# Fitting a minibinder to a charged face of carbonic anhydrase

This site on an Agaricomycetes carbonic anhydrase posed a problem of mixed chemistry: a small patch of leucine and valine lay amid acidic and basic side chains. A binder had to cover the nonpolar patch while compensating the charged groups it drew out of water. All structures and binding outcomes here were predicted by computer, and none was measured.

Target sequence: MSTAQSLLHSNAQWAQEVQSSDPDFCRNSAKGQSPHTLWIGCADSRVPESVITAVMPGAIFTHRNIANQFHPDDNNVLSVLEFAVNYLKVKNVVIVGHSECGGAAACLGAVQRENFDPEDFVTMPGTPADAPLNRWLKPLTRLAATLGVSTTPPKVALPVVIEESVKRQVENVCESEVIVGAWTKGQEVHVHGWVYELAEGRLRDLGISRGC

Starting binder, 73 residues: QAEFYPNSDTTEERILKLQLLINIYERRIAVIENGGDNPDLDKPTGPYAPKSNYPMDKEYLRALKEKLAELQQ

Computed backbone of the complex, before any changes:
């Protein structure tokens, strides 16, 4: 059985278990969704939001990208935010980083290279400056360059890059037209910043929530 | 309540991290206090409007300093 075929087989088994414990779940799910939370997280395979929070399908509206970024001009994440807030009326928007983030590690690596120039850099070694991953990571490398971590041991520097990135994305979300518009008209929505610690299996709240 | 580090970090790693964060936030706060723009003056109003970043950053810096002092006892 191929790995692709194994996923279909496991899904059939999952559906049987769900049907056995809650016979109406799938039928009710098909009528519509009412998530309470939008999760903006990393594409990292170790951080699937509904698995690590132990929720069934339907509770969490989801966007995932490299290094859990919210770029203010990215229509992909902006359309997800608009749908979640204006149409689904989620009460929580959460930016979730994670320990050992490969994208953040690449950005830190760039800042720590001896010839790093914050005005002219490439994040991924040996790749063109205009490669999609280099263009995507450019804001994060610029942020890392402001943190004073060029000679800091990576075990300490990487968590700081990860956490300051989450804080920057929370700021970007809060400054978006979607969130500003919602808050101006009195709509309840809170924005949070968390980090998933891979070695502990635990979400850590950075204490930067907005919109209370 | 802010959680500054995972359970697995050593005391030396925690001290270095806290010192780094204190330096970052002191610089950011100093920019505002020395005549830089206060980003919170243009924030929207309403019962759910965000709290000013400047007061939040000052409180965060205070908490970082308290935690560092505890670790250096």
């Amino acid at each position: 059985m191929s790995t692709a075929q194994s996923l279909l087989h496991s899904n059939a088994q999952w559906a049987q278990e769900v049907q056995s414990s809650d016979p109406d779940f799938c039928r009710n799910s098909a009528k519509g969704q009412s998530p309470h939370t939008l999760w903006i997280g990393c594409a990292d395979s170790r951080v699937p939001e509904s698995v690590i929070t132990a929720v069934m399908p339907g509770a969490i509206f989801t966007h995932r990208n490299i290094a859990n970024q919210f770029h203010p001009d990215d229509n992909n994440v902006l359309s997800v935010l608009e749908f979640a807030v204006n149409y689904l009326k989620v009460k929580n928007v959460v930016i979730v980083g994670h320990s050992e983030c490969g994208g953040a590690a690449a950005c830190l690596g760039a800042v720590q290279r001896e010839n790093f120039d914050p005005e002219d850099f490439v994040t991924m070694p040996g790749t063109p400056a205009d490669a999609p991953l280099n263009r995507w990571l450019k804001p994060l490398t610029r942020l890392a360059a402001t943190l004073g971590v060029s000679t800091t041991p990576p075990k300490v520097a990487l968590p700081v890059v990860i956490e300051e990135s989450v804080k920057r994305q929370v700021e970007n979300v809060c400054e978006s037209e979607v969130i500003v518009g919602a808050w101006t008209k009195g709509q309840e929505v809170h924005v949070h910043g968390w980090v998933y610690e891979l070695a502990e299996g635990r979400l850590r709240d950075l204490g930067i929530s907005r919109g209370c | 309540q802010a959680e500054f580090y995972p359970n697995s970090d050593t005391t030396e790693e925690r001290i270095l991290k806290l010192q780094l964060l204190i330096n970052i936030y002191e610089r950011r706060i100093a920019v505002i206090e020395n005549g830089g723009d206060n980003p919170d003056l243009d924030k929207p109003t309403g019962p759910y409007a965000p709290k000013s970043n400047y007061p939040m950053d000052k409180e965060y810096l205070r908490a970082l300093k308290e935690k560092l002092a505890e670790l250096q006892q």

At the start, the binder's N-terminal loop ran along target E197, E200, R204 and D205. Its first helix laid L16, L20 and I24 over target V156, V149, V160 and L147. A long loop and a second helix completed the interface. Each mutant was built from the current lead, initially this design, and compared with it.

## The loops and the first helix

The first mutant combined T to D at position 45 with A to G at position 49, and was predicted to bind about as well as the start. In the long loop, D45 formed a salt bridge with target R142, and both positions gave up slight contact with target W183. Binder Y48 also left target Q187 and E188, so gains may have offset losses. The changes were not kept.

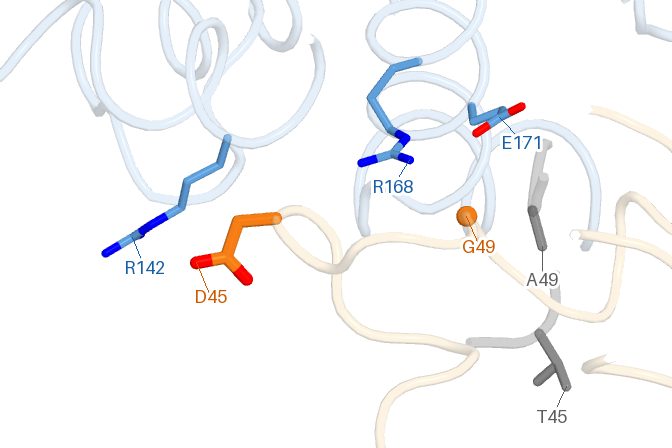
T to D at position 45 and A to G at position 49, with the old binder overlaid on the new pose, old side chains gray, new ones orange, and target R142, R168 and E171 blue. Here and below, any dashes link polar atoms that lie close in one sampled model; the text follows the consensus of the predictions, so the two can differ.

With S to K at position 8 and I to Y at position 24, predicted affinity came out behind the current lead. K8 replaced a backbone hydrogen bond to target E200 with a salt bridge, while Y24 kept target L147 and added T146 and a hydrogen bond to R168. However, the binder shifted, and its E3, P6 and N7 lost contacts, which probably outweighed the local gains.

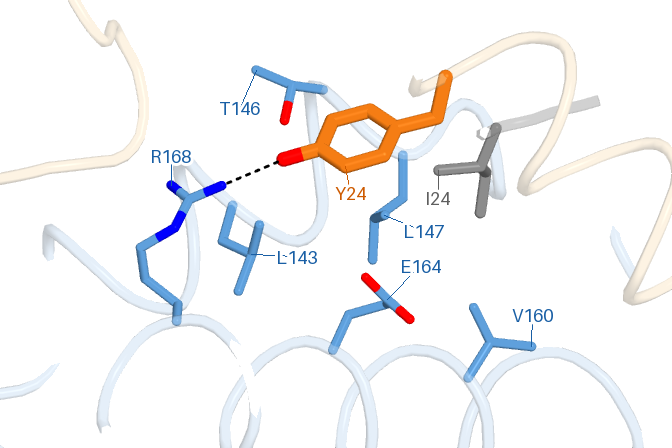
I to Y at position 24, among target L143, T146, L147, V160, E164 and R168.

With A to P at position 2 and P to N at position 50 in place, predicted binding rose. P2 only grazed target D205, L206 and G207, as alanine had. N50 gave up proline's contact with target W183 and R210 without finding a stable partner. The contacts did not explain the gain, though altered backbone flexibility may have contributed. This mutant became the current lead.

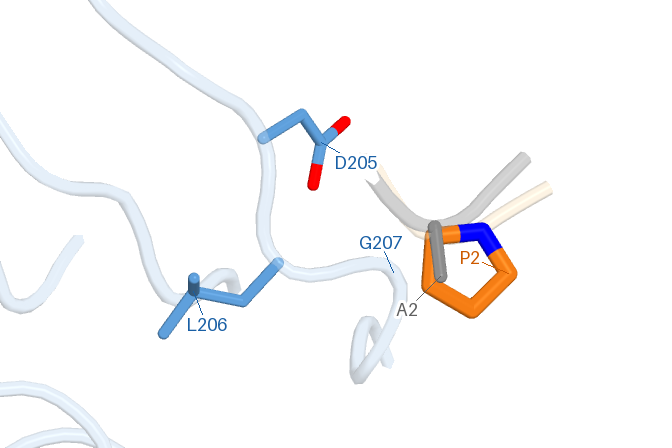
A to P at position 2, beside target D205, L206 and G207.

When Y to Q at position 25 was introduced, modelled binding weakened. The tyrosine had both rested against target E164 and hydrogen-bonded to it, whereas glutamine bonded to target K167 instead. This single change suggested that a hydrogen bond alone could not replace a ring offering both surface and a polar tip.

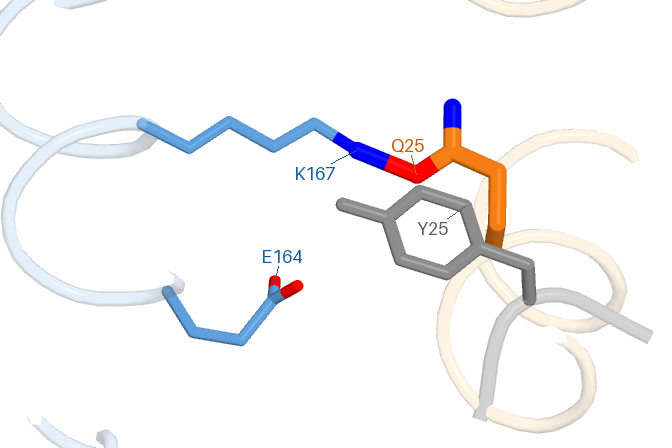
Y to Q at position 25, with target E164 and K167.

## The N-terminal loop and the neighbouring helical turns

The mutant with N to D at position 7 was predicted to bind about the same, and was set aside. Its backbone hydrogen bond to target E200 survived, and placing a negative charge near that glutamate carried no evident cost.

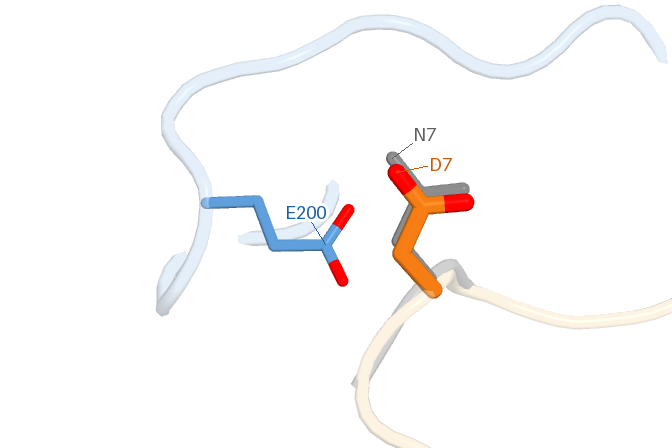
N to D at position 7, next to target E200.

For Y to A at position 5 together with K to R at position 17, computed affinity trailed the current lead. Position 5 only brushed target R204 in either form. K17 had lain against target V160 and formed a salt bridge with E163, while R17 lost both and met target P159. Keeping the charge therefore did not keep the contacts, although removing the tyrosine may also have mattered.

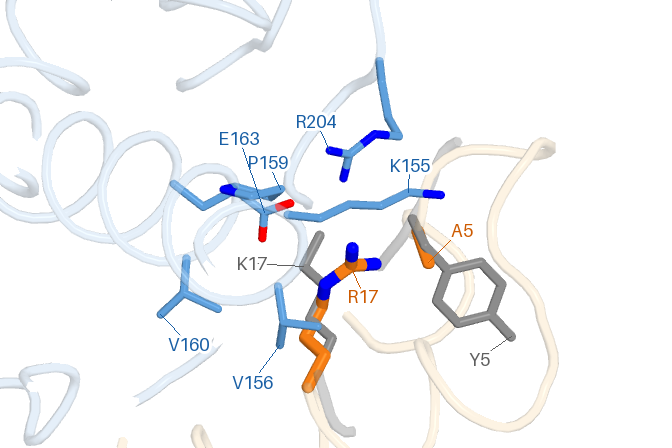
K to R at position 17 and Y to A at position 5, with target K155, V156, P159, V160, E163 and R204.

With P to H at position 6 and L to W at position 16, predicted binding fell sharply. H6 kept target E197 and added E200, and W16 kept target V156 and added P153. These extra contacts did not account for the loss. A looser loop or an oversized indole was plausible, but the two changes were not tested apart.

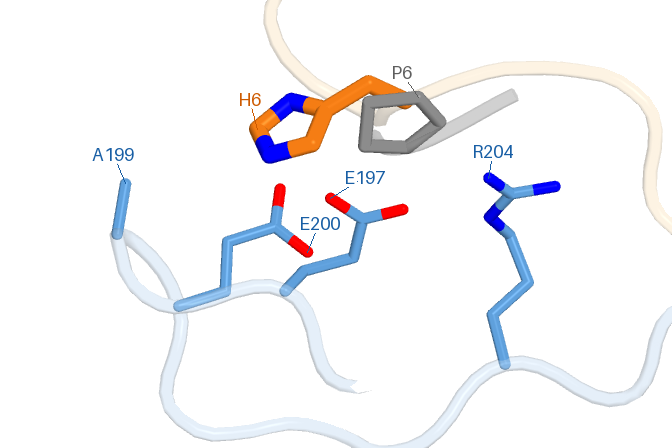
P to H at position 6, near target E197, A199, E200 and R204.

Introducing K to Y at position 17 and D to L at position 42 weakened predicted binding. Y17 still covered target V160 but exchanged the salt bridge to E163 for packing and a hydrogen bond. Position 42, previously without a lasting partner, gained a backbone hydrogen bond to target R168, while binder S8 lost its own to target E200. Either change could have been responsible.

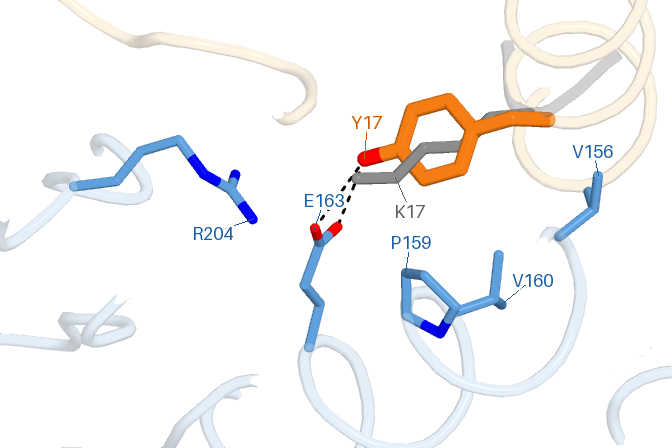
K to Y at position 17, among target V156, P159, V160, E163 and R204.

The mutant carrying E to Q at position 3 was expected to bind much like the current lead, which stayed in place. Glutamine reproduced every contact with target R204 and D205. The hydrogen bonds there all involved backbone atoms, which probably made the charge dispensable.

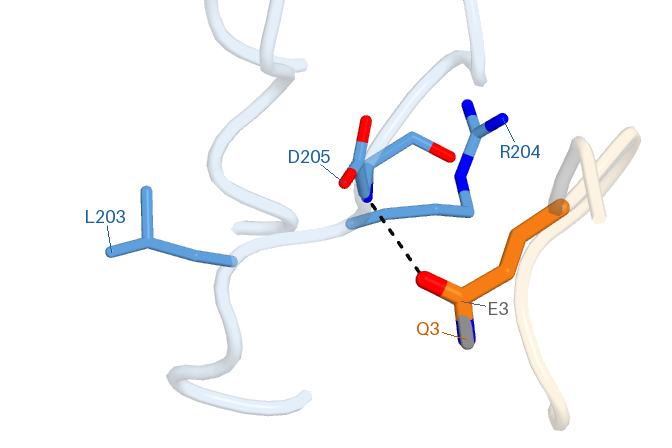
E to Q at position 3, along target L203, R204 and D205.

## The long loop and its flanking helices

With G to K at position 46, predicted affinity came out ahead. Glycine had made no persistent contact, and lysine merely skimmed target T146. Around it, however, binder P39 gained a backbone hydrogen bond to target R168, L41 settled against target L143, and P44 reached target P118. Replacing a flexible glycine may have favored a loop shape that fitted the surface. This mutant became the current lead.

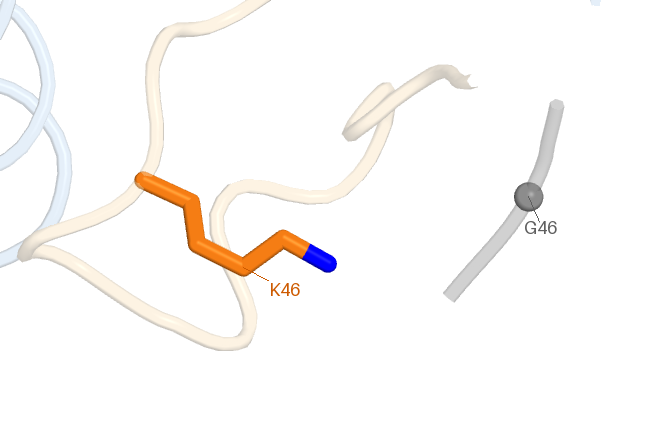
G to K at position 46, with the old binder overlaid on the new pose and no target residue near enough to draw.

With K to R at position 17 and Y to R at position 48 in place, modelled binding fell. R17 again traded target V160 and E163 for P159. Y48 had touched target T146 and hydrogen-bonded to E171; R48 formed a salt bridge with E171 but pressed against the target's positive R168. Binder P39 and L41 lost their new contacts, so both regions may have suffered.

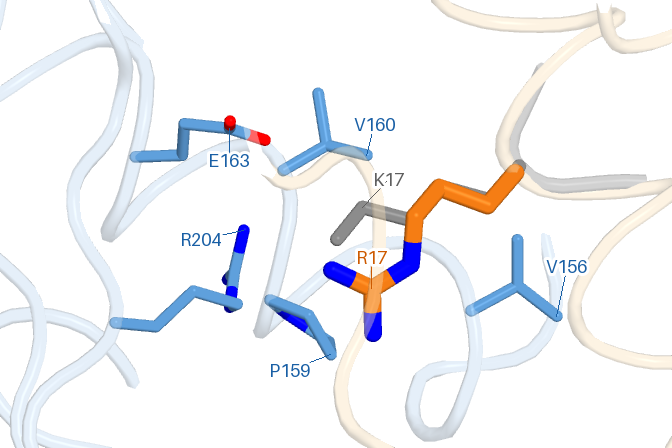
K to R at position 17, with target V156, P159, V160, E163 and R204.

When E to P at position 13 and N to D at position 50 were introduced, predicted binding weakened greatly. P13 lost the salt bridge to target K155, and proline can distort a helix. N50 had by now acquired a hydrogen bond to target E175, whereas D50 set one negative charge beside another. The binder shifted, and its E3 lost contacts with target R204 and D205. Both changes were plausible causes.

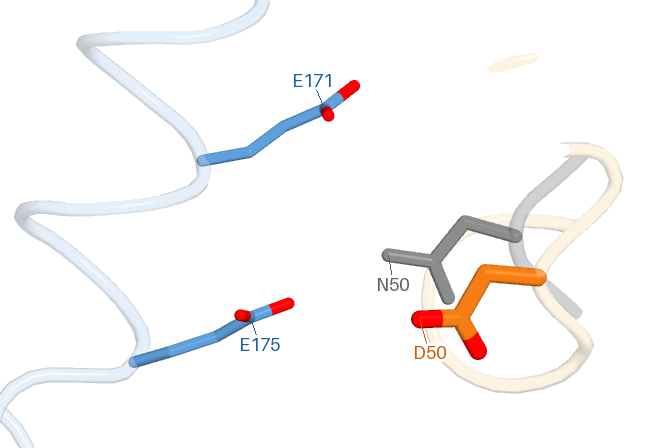
N to D at position 50, near target E171 and E175.

The mutant with N to L at position 53 was predicted to bind far worse. From the second helix, asparagine had hydrogen-bonded to both target E171 and R210, since an amide can donate and accept. Leucine touched both but could bond to neither, probably leaving their charges poorly compensated. Contacts made by binder P39 and L41 also disappeared.

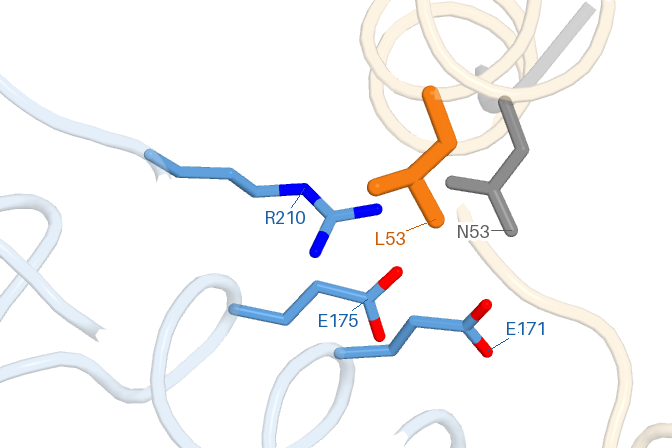
N to L at position 53, with target E171, E175 and R210.

For P to E at position 44, computed affinity came out behind the current lead. Proline had nestled against target P118 and E119, while glutamate made only glancing contact with target P118, A145 and T146. Binder P39 also lost its bond to target R168, suggesting that the rigid ring had helped position the wider loop.

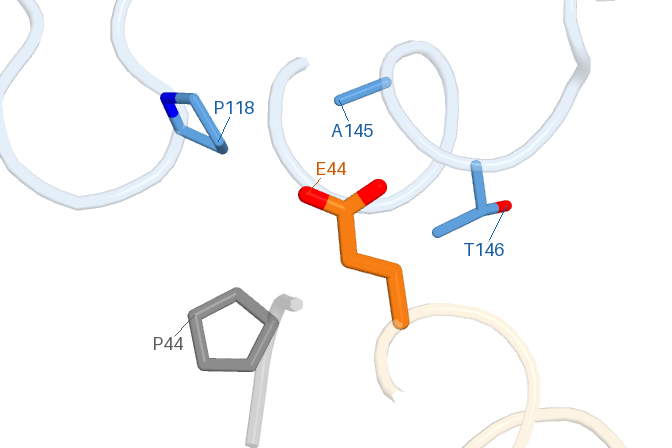
P to E at position 44, with the old binder overlaid on the new pose, beside target P118, A145 and T146.

## The N-terminal loop and both helices

With P to R at position 6 and K to F at position 17, predicted binding stayed level, and neither change was kept. R6 retained target E197 and added a salt bridge to E100. F17 lay across target P159, V160 and E163, losing lysine's salt bridge but also its likely repulsion from target R204. Lysine was thus replaceable in this pairing, though R6 may have masked a cost.

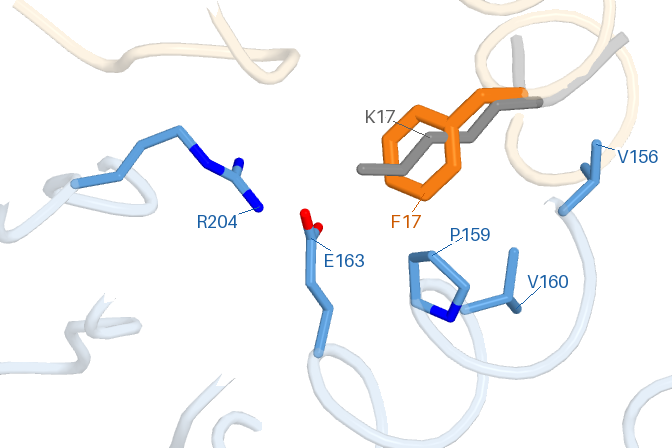
K to F at position 17, among target V156, P159, V160, E163 and R204.

When N to E at position 7 and M to Y at position 56 were introduced, predicted binding improved. E7 preserved the backbone hydrogen bond to target E200, Y56 took methionine's place against target R210, and binder P2 now rested on target G207. An aromatic ring suits arginine's flat, cationic end, but neither change was isolated. This mutant became the current lead.

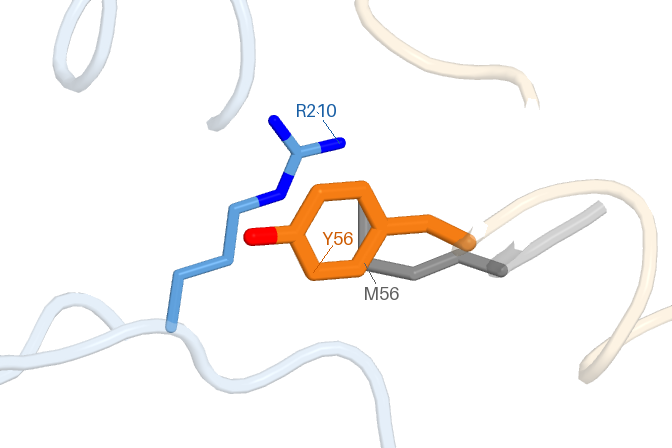
M to Y at position 56, beside target R210.

The mutant with T to K at position 11 was predicted to bind about the same. Neither residue made sustained contact with the target, which likely explained the indifference, and threonine was retained.

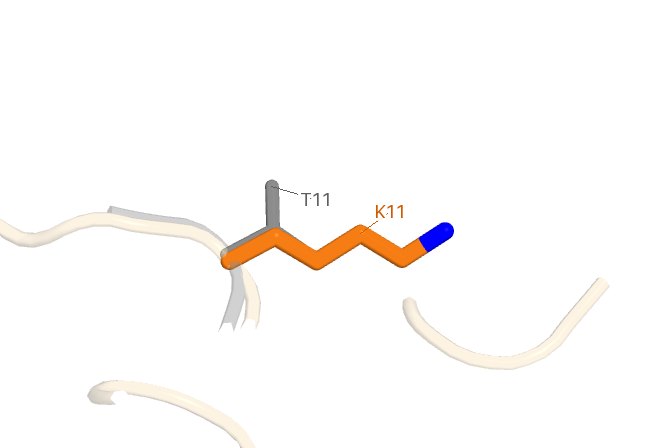
T to K at position 11, with no target residue near enough to draw.

## The whole interface

The best design carried A to P at position 2, N to E at position 7, G to K at position 46, P to N at position 50 and M to Y at position 56. It was predicted to bind far better than the start, and its interface was modelled with confidence.

Final binder: QPEFYPESDTTEERILKLQLLINIYERRIAVIENGGDNPDLDKPTKPYANKSNYPYDKEYLRALKEKLAELQQ

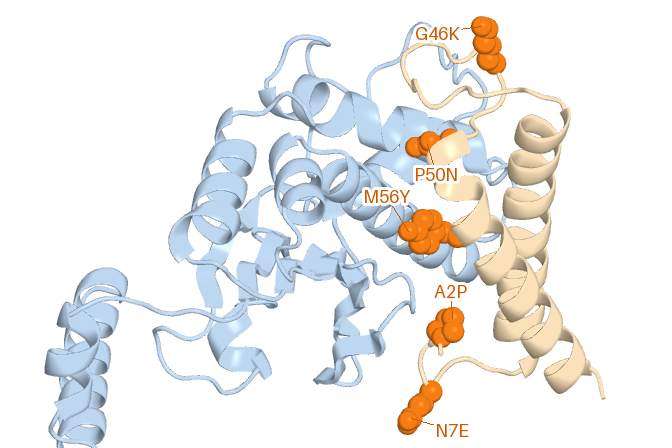
The final complex, with the target pale blue, the binder pale orange, and side chains that differ from the start as orange spheres.

The predictions favored a nonpolar centre with carefully matched polar edges. Aliphatic binder residues L16, L20, L21 and I24 covered the target's leucine and valine patch, flanked by salt bridges from binder E13, K17 and R28 to target K155, E163 and E164, respectively. The N-terminal loop relied largely on backbone hydrogen bonds and tolerated charge changes at positions 3 and 7.

Single changes gave the clearest preferences: a hydrogen-bonding aromatic at binder position 25, proline at 44, lysine over glycine at 46, and especially an amide at 53 to link target E171 and R210. Paired changes gave more tentative support to tyrosines at 48 and 56 and a neutral amide at 50.

The predictions argued against leucine at 53 and, less certainly, proline at 13, tryptophan at 16, arginine at 17 or 48, and an acid at 50 facing target E175. Overall, they favored keeping both binder loops seated over adding a contact at the expense of those already in place.